Designing a nanobody for an acidic protein surface

How do you bind a surface where charged and oily side chains sit shoulder to shoulder? Our target is acyl-ACP--UDP-N-acetylglucosamine O-acyltransferase from Lachnospiraceae, possibly just one domain of it, and its strands mix glutamates with isoleucine and valine. Covering hydrocarbon generally pays, while stripping water from a carboxylate costs something unless a partner takes its place.

The target sequence is: MKEYEVIQEITNACGGSNVPQTTITEMELEDIEAYVKSKHPKDFDRAVREEMEDGGVKYTLALGAVTYKYVFNEI

We start from this nanobody, 117 residues long: DVQLVESGGGVVQPGGSLRLSCVASGYAVSDMSMGWYRQAPGKEREKVAHITTLGTTSYADSAKGRFTISRDESKNTVYLQMNSLRPEDTAAYYCRAVTTRGLDAYWGQGTLVTVSS

Computed backbone of the complex, before any changes:
């Protein structure tokens, strides 16, 4: 178990608003990949994972008009 | 467009103190996850301290008890207070931010800290 800052951004192109919905939580996780899969069990195979220079991890799921982004920063 | 400008580096004797500043523009520091990193010559860049968007702080083992990260929203600035400095703290120090909109990372250009007698 490690403690993470989890930043989630949801962008909906069909809504006419350009303001994304951002949620920030701090939680203990054993496996950040499993966490993202639990949120998107049917679509996880479409996720793009990027390692950031500082060791942070970013996931992007572009699901039609809705895009989900996650950043995991170890605390 | 986010810019981070570090300042406050210099030459100090062992046991001395410095306060580094990272002034942000283009984004509020309260809406970013921010940290301080350092890189000594011939070494890999390492995290020194981090302050999350919600204000939780964390430190590398080498910094605990000596360094303090904080932020001042009114000046849009994040600080690193470095006390009891040692020669092994000699490095270039960099500010880093991750924005909570776009989730992009930004780096400053660095400020040099030299600890020598």
């Amino acid at each position: 178990m490690k403690e993470y800052e989890v930043i989630q951004e949801i962008t909906n192109a069909c809504g006419g608003s350009n303001v994304p919905q951002t949620t920030i939580t701090e939680m203990e996780l054993e496996d950040i990949e499993a966490y993202v899969k639990s949120k998107h069990p049917k679509d996880f195979d479409r996720a793009v994972r990027e390692e950031m220079e500082d060791g942070g991890v970013k996931y992007t799921l572009a699901l039609g008009a809705v895009t989900y982004k996650y950043v995991f920063n170890e605390i | 467009d986010v810019q981070l400008v570090e300042s406050g580096g210099g030459v100090v004797q062992p046991g001395g103190s410095l306060r580094l500043s990272c002034v942000a523009s283009g984004y509020a520091v309260s809406d970013m996850s921010m940290g301080w990193y350092r890189q000594a010559p011939g070494k890999e860049r390492e995290k020194v301290a981090h302050i999350t968007t919600l204000g939780t702080t964390s430190y590398a083992d080498s910094a605990k008890g000596r360094f303090t990260i904080s932020r001042d929203e009114s000046k849009n600035t994040v600080y690193l207070q470095m006390n009891s400095l040692r020669p092994e703290d000699t490095a270039a120090y960099y500010c880093r931010a991750v924005t909570t909109r776009g989730l992009d990372a930004y780096w400053g250009q660095g400020t040099l800290v030299t600890v020598s007698s």

Structures and binding changes alike are computed, not measured. Numbering runs sequentially along each chain, without an antibody scheme. Every change is to the nanobody, and each candidate is built from and compared with the incumbent, the best design so far.

We begin with Leu54→Ser, Arg101→Ile and Ala105→Lys together, which yield a binder predicted to grip the target far less firmly. In the starting design, Leu54 rests against the target's Ile24 and Glu26, Arg101 against its Pro20, and Ala105 just grazes its Met52. The candidate cannot be placed reliably, so we cannot follow those contacts or blame any one change.

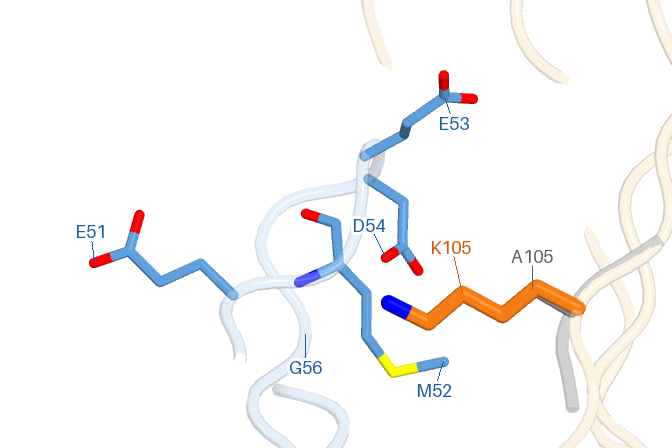
Ala105→Lys, laid onto the earlier design's pose near target Met52, Glu53 and Asp54, with the old side chain gray, the new one orange and target residues blue. Dashes in these pictures mark polar contacts in a single prediction; some don't hold up in repeat predictions, and the text doesn't count them.

For Thr53→Ile, in CDR2, predicted affinity is greatly improved. Threonine hydrogen-bonds to the target's Glu5 through both backbone and side chain, and touches its Ile24. Isoleucine gives up the side-chain bond, keeps the rest and reaches the target's Ile7. Covering two neighboring isoleucines is apparently worth more than the hydroxyl. This becomes our incumbent.

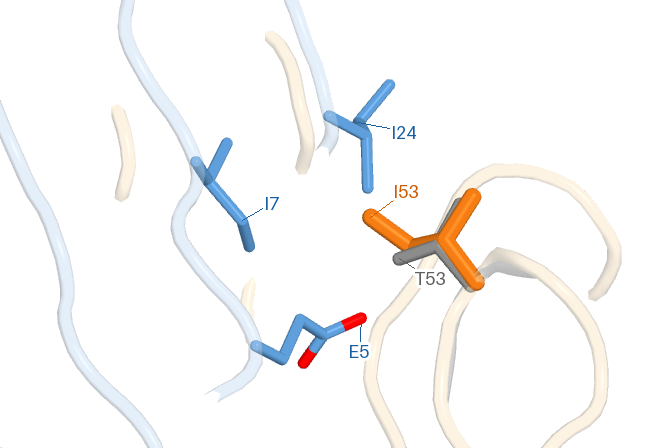
Thr53→Ile with target Glu5, Ile7 and Ile24.

With Leu103→Tyr included, the binder is expected to fall far short of the incumbent. This CDR3 leucine nestles among the target's Ile7, Lys69 and Val71, while its backbone bonds to target Lys58. The tyrosine version finds no dependable binding arrangement, perhaps because a rigid ring with a polar tip fits this spot poorly.

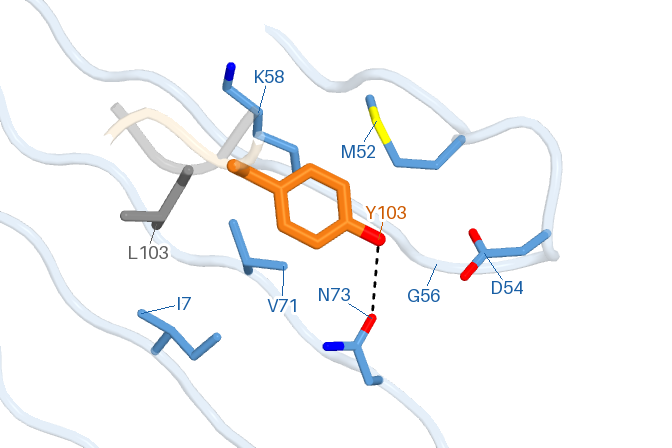
Leu103→Tyr with target Ile7, Lys58, Val71 and nearby residues.

The Ala105→Thr variant is predicted to be about as able to bind as the incumbent. Both side chains merely brush the target's Met52, so the added hydroxyl and methyl seem to have little to work with. We keep alanine.

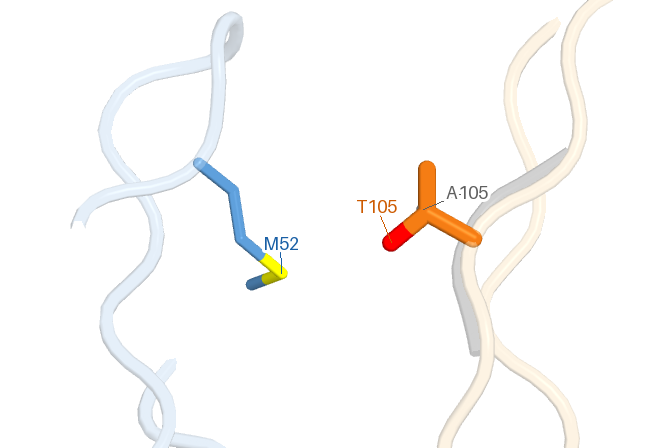
Ala105→Thr with target Met52.

Following Leu54→Trp, modelled binding is sharply reduced. Tryptophan lies against the same target residues as leucine, Ile24 and Glu26, while the binder's Thr100 loses touch with target Thr22. The larger ring finds no new partner and may disturb the fit, though the contacts hardly explain so large a drop.

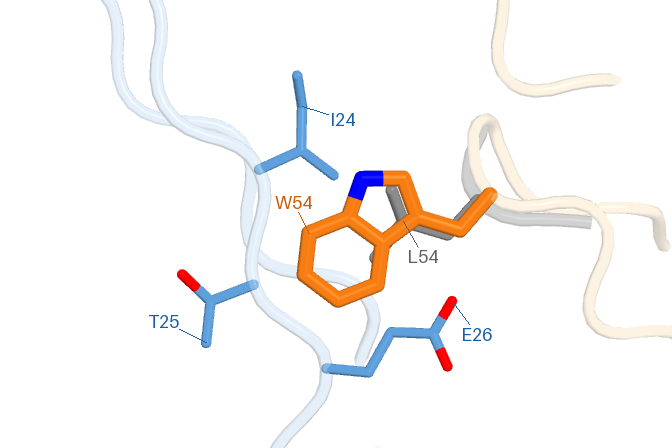
Leu54→Trp with target Ile24, Thr25 and Glu26.

With Thr56→Val, the computed complex seems far more loosely bound. The two side chains have nearly the same shape, but this CDR2 threonine hydrogen-bonds to the target's Glu26, and valine can only lean on it. The binder's Tyr37 also loses a hydrogen bond to target Asp54. The likely lesson is that a carboxylate pays a price when a methyl replaces its hydroxyl partner.

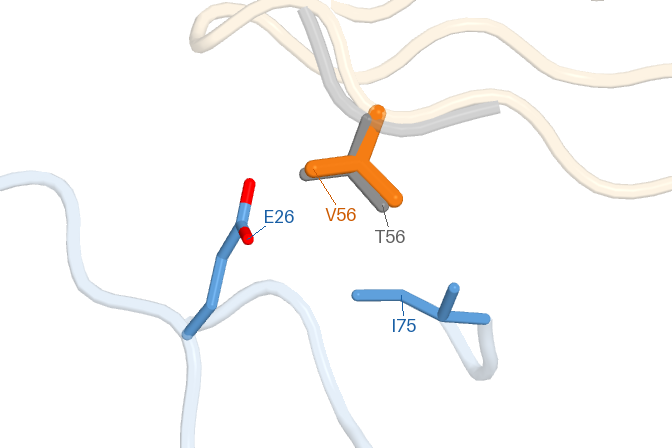
Thr56→Val with target Glu26 and Ile75.

Arg101→Trp, in CDR3, yields a binder with a much weaker predicted grip. Either residue sits against the target's Pro20, so the contacts leave this unexplained. Aromatic rings often pair well with proline, but here arginine's flexibility, or its positive charge near an acidic protein, may matter more.

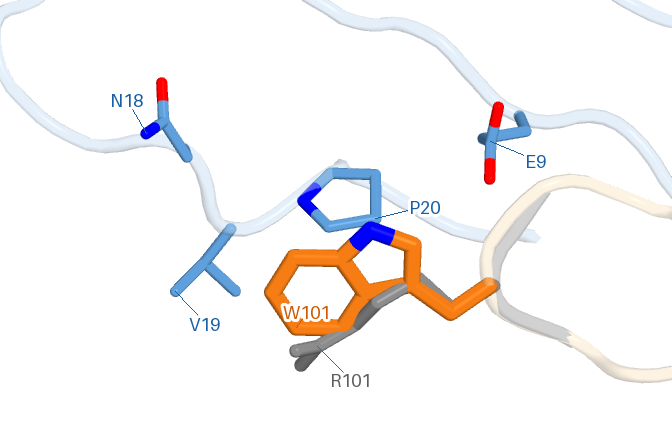
Arg101→Trp with target Glu9, Asn18, Val19 and Pro20.

For Val98→Leu, also in CDR3, computed affinity is improved. Valine touches the target's Val71; leucine keeps that contact and extends to its Met52. The extra nonpolar reach plausibly outweighs a backbone hydrogen bond lost between the binder's Thr100 and target Thr22. We carry Leu98 forward alongside Ile53.

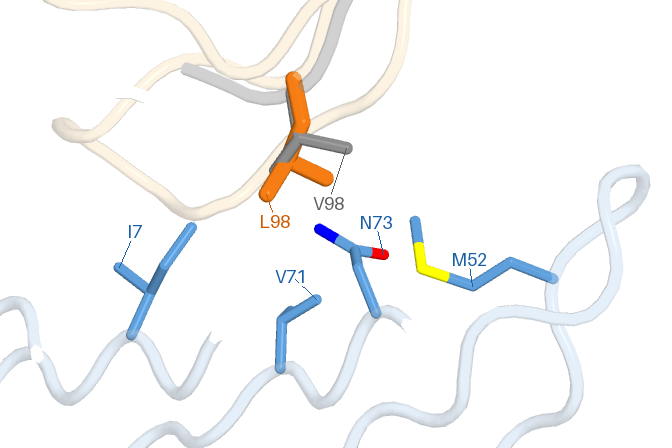
Val98→Leu with target Ile7, Met52, Val71 and Asn73.

As long as it carries Leu54→Phe, the binder is predicted to underperform the incumbent badly. Like tryptophan, phenylalanine still meets the target's Ile24 and Glu26. Over in CDR3, the binder's Thr100 trades side-chain contact with target Thr22 for a backbone bond, and its Gly102 and Asp104 both release target Lys58. A ring here may shift how the whole nanobody sits.

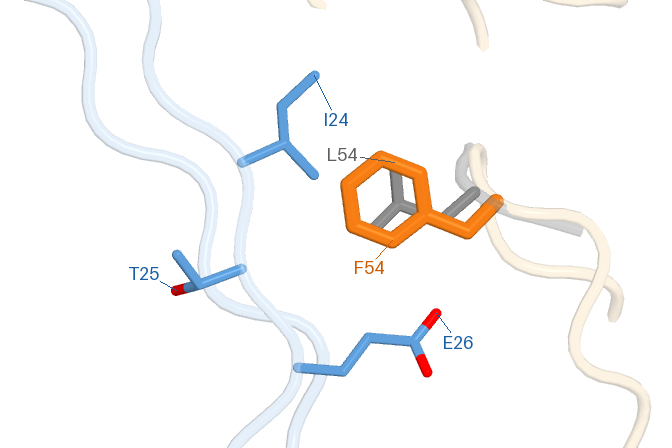
Leu54→Phe with target Ile24, Thr25 and Glu26.

The Gly102→Arg variant is expected to bind about as well as the incumbent. This CDR3 glycine uses its backbone to bond with the target's Glu9, Lys58 and Lys69. Arginine retains the bonds to Glu9 and Lys58, drops the one to Lys69 and forms no salt bridge. There is apparently room for a side chain, without any reward, and glycine stays.

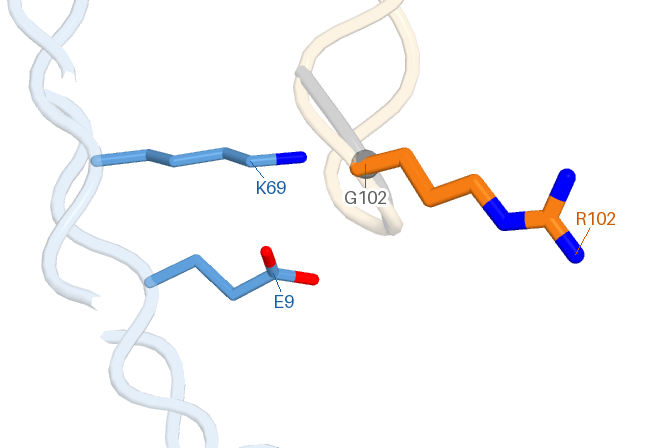
Gly102→Arg with target Glu9 and Lys69.

Following Ile53→Val, Thr99→Arg and Ala105→Thr, made together, predicted binding is enhanced. Valine keeps the backbone bond to the target's Glu5 and the contact with its Ile24, but no longer reaches its Ile7. Position 99 has no lasting partner before or after, and Thr105 only skims target Met52 and Asp54. Elsewhere, the binder's Arg101 gains a bond to the backbone of target Asn18 and settles against Pro20, while its Tyr37 switches to the backbone of target Asp54. The binder's Ser33 and Leu98 let go of target Asn73 and Met52, respectively.

Added positive charge could help on this acidic surface, but we cannot assign the credit, even though Thr105 alone was neutral earlier. All three changes enter the incumbent.

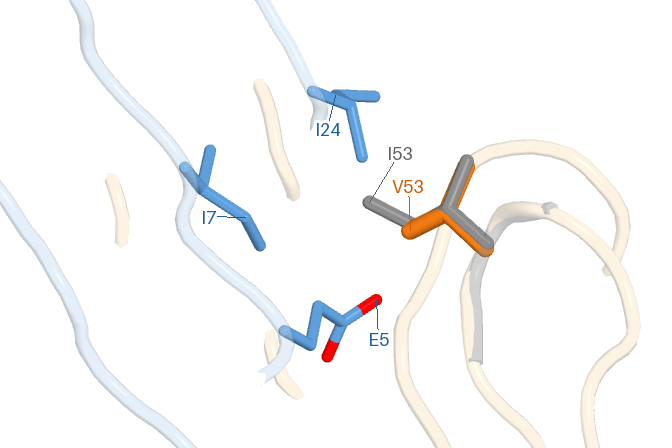
Ile53→Val with target Glu5, Ile7 and Ile24.

With Val53→Ala, the modelled complex seems more loosely bound. Alanine still makes the backbone bond to the target's Glu5 and touches its Ile24, which the binder's Thr100 now meets too, while Arg101 loses its bond to target Asn18. A lone methyl probably covers too little of this nonpolar patch.

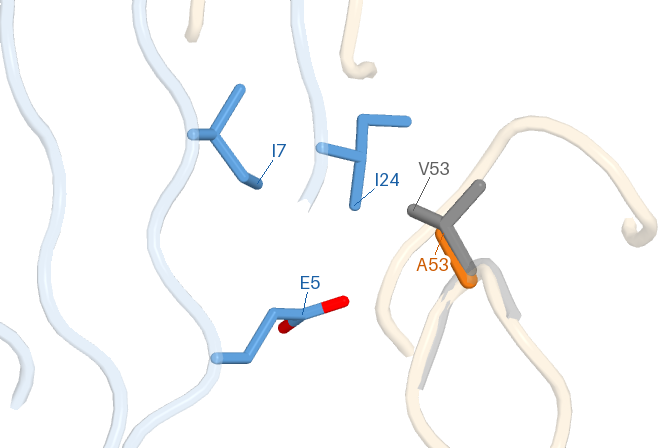
Val53→Ala with target Glu5, Ile7 and Ile24.

Leu103→Tyr, now on the current incumbent, yields a binder predicted to hold on far less firmly. This time we have a structure to inspect. Tyrosine keeps contact with the target's Ile7, Lys69 and Val71 and hydrogen-bonds to its backbone from Ile7 to Glu9. However, leucine's backbone bond to target Lys58 disappears, and the binder's Leu54, Arg101 and Trp107 each lose a contact. The new bonds seem to come at the expense of the wider fit.

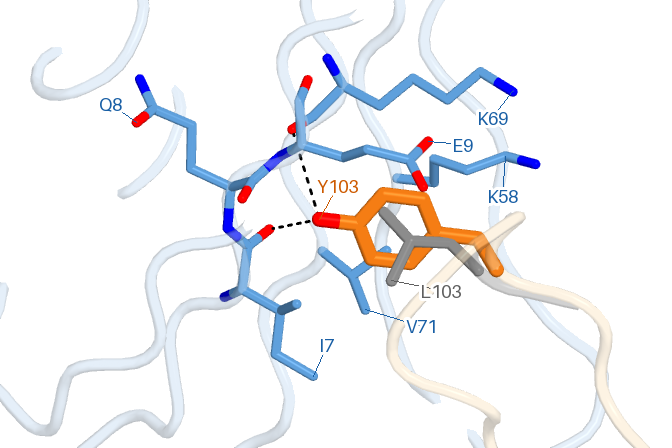
Leu103→Tyr with target Ile7, Gln8, Glu9, Lys58, Lys69 and Val71.

For the combination of Thr56→Tyr, Arg96→Thr and Gly102→Ser, expected affinity is severely compromised. In the incumbent, Thr56 bonds to the target's Glu26, Arg96 forms a salt bridge with its Asp54, and the Gly102 backbone bonds to its Glu9. The candidate has no trustworthy placement, and by itself cannot tell us which change is responsible.

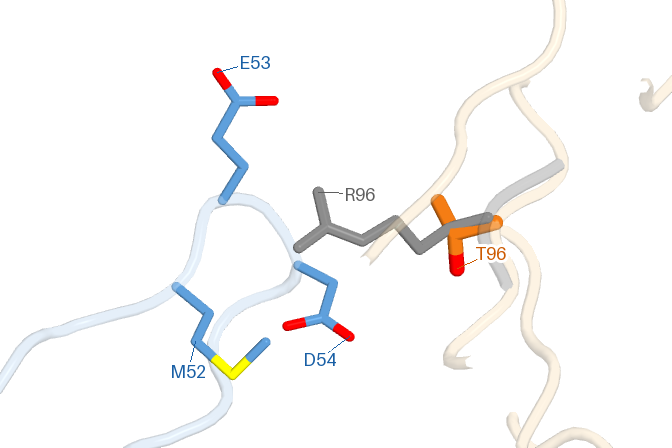
Arg96→Thr with target Met52, Glu53 and Asp54.

With Gly102→Glu in place, the binder is predicted to trail the incumbent. The backbone bond to the target's Glu9 gives way to a glancing contact, and the binder's Leu98 and Arg101 lose hold of target Val71 and Asn18, respectively. Since arginine was tolerated here, repulsion between carboxylates is a likelier cause than size.

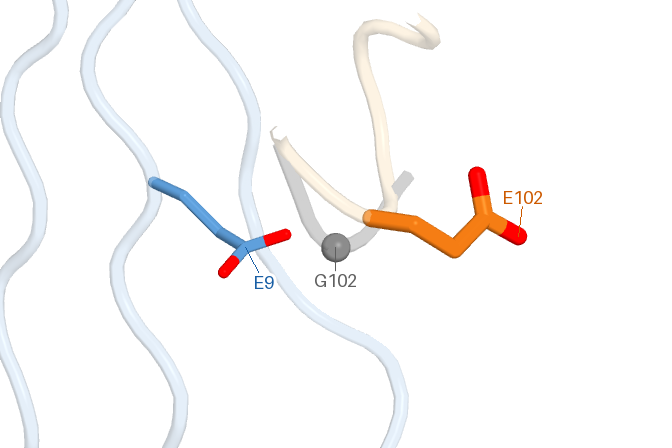
Gly102→Glu with target Glu9.

The Leu54→Glu variant is expected to be less able to bind. Leucine's contacts with the target's Ile24 and Glu26 vanish, and a negative charge now sits close to Glu26. Lost nonpolar contact and repulsion probably both contribute, and a regained bond from the binder's Ser33 to target Asn73 does not compensate.

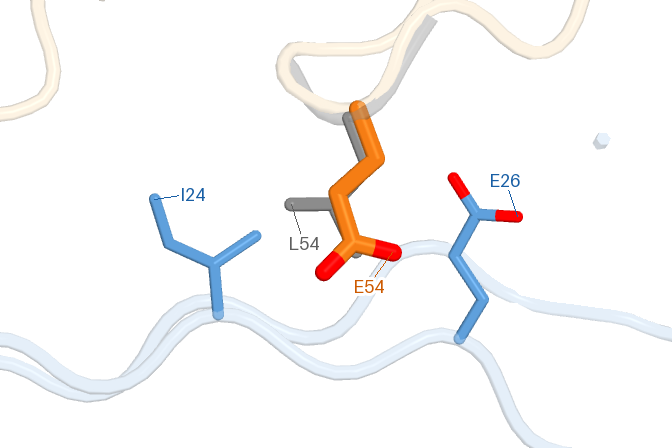
Leu54→Glu with target Ile24 and Glu26.

Following Leu98→Glu, computed binding is greatly reduced. Glutamate still touches the target's Val71 and adds a hydrogen bond to its Asn73, but the binder's Tyr37, Arg101 and Trp107 each lose a contact. That bond presumably cannot repay the cost of drawing a charge out of water into nonpolar surroundings.

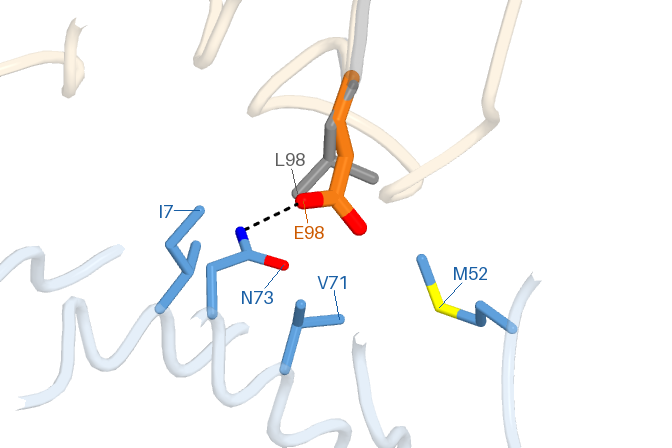
Leu98→Glu with target Ile7, Met52, Val71 and Asn73.

With Arg96→Thr alone, the predicted complex seems about as tightly bound. Arginine lies against the target's Glu53 and Asp54 and forms a salt bridge with the latter. Threonine scarcely reaches Asp54, although the binder's Thr105 now rests against it. The bridge appears dispensable, which points to Tyr56, Ser102 or the combination as the trouble in the earlier triple change. Arginine stays.

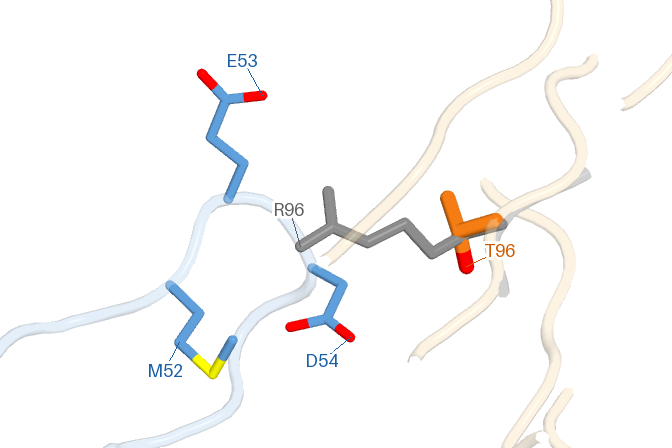
Arg96→Thr with target Met52, Glu53 and Asp54.

Our best design therefore differs from the start by Thr53→Val, Val98→Leu, Thr99→Arg and Ala105→Thr. It is predicted to bind far better, with a confidently modelled interface.

Its sequence is: DVQLVESGGGVVQPGGSLRLSCVASGYAVSDMSMGWYRQAPGKEREKVAHITVLGTTSYADSAKGRFTISRDESKNTVYLQMNSLRPEDTAAYYCRALRTRGLDTYWGQGTLVTVSS

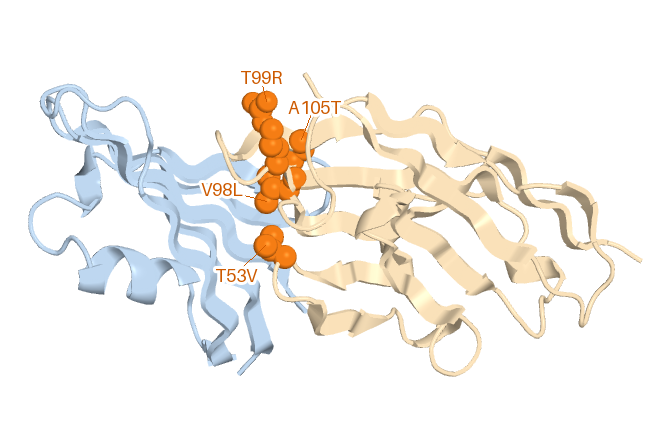
The whole final complex, with the target pale blue, the binder pale orange and side chains that differ from the start as orange spheres.

So what does this target want? The predictions favor branched aliphatic side chains over its nonpolar patches: valine or isoleucine at binder position 53 and leucine at 54, both on target Ile24, then leucine at 98 and 103 around target Val71. They favor a hydroxyl on Thr56 for target Glu26, arginine at 101 beside target Pro20, and a backbone at 102 that can bond to target Glu9. Binder positions 96 and 105 look forgiving, at least toward threonine, and the value of Arg99 on its own remains unknown.

The same predictions argue against aromatic rings at binder positions 54, 101 and 103, glutamate at 54, 98 and 102, and shrinking 53 to alanine. Here, a new hydrogen bond appears to count for less than a side chain whose shape and charge suit its neighbors.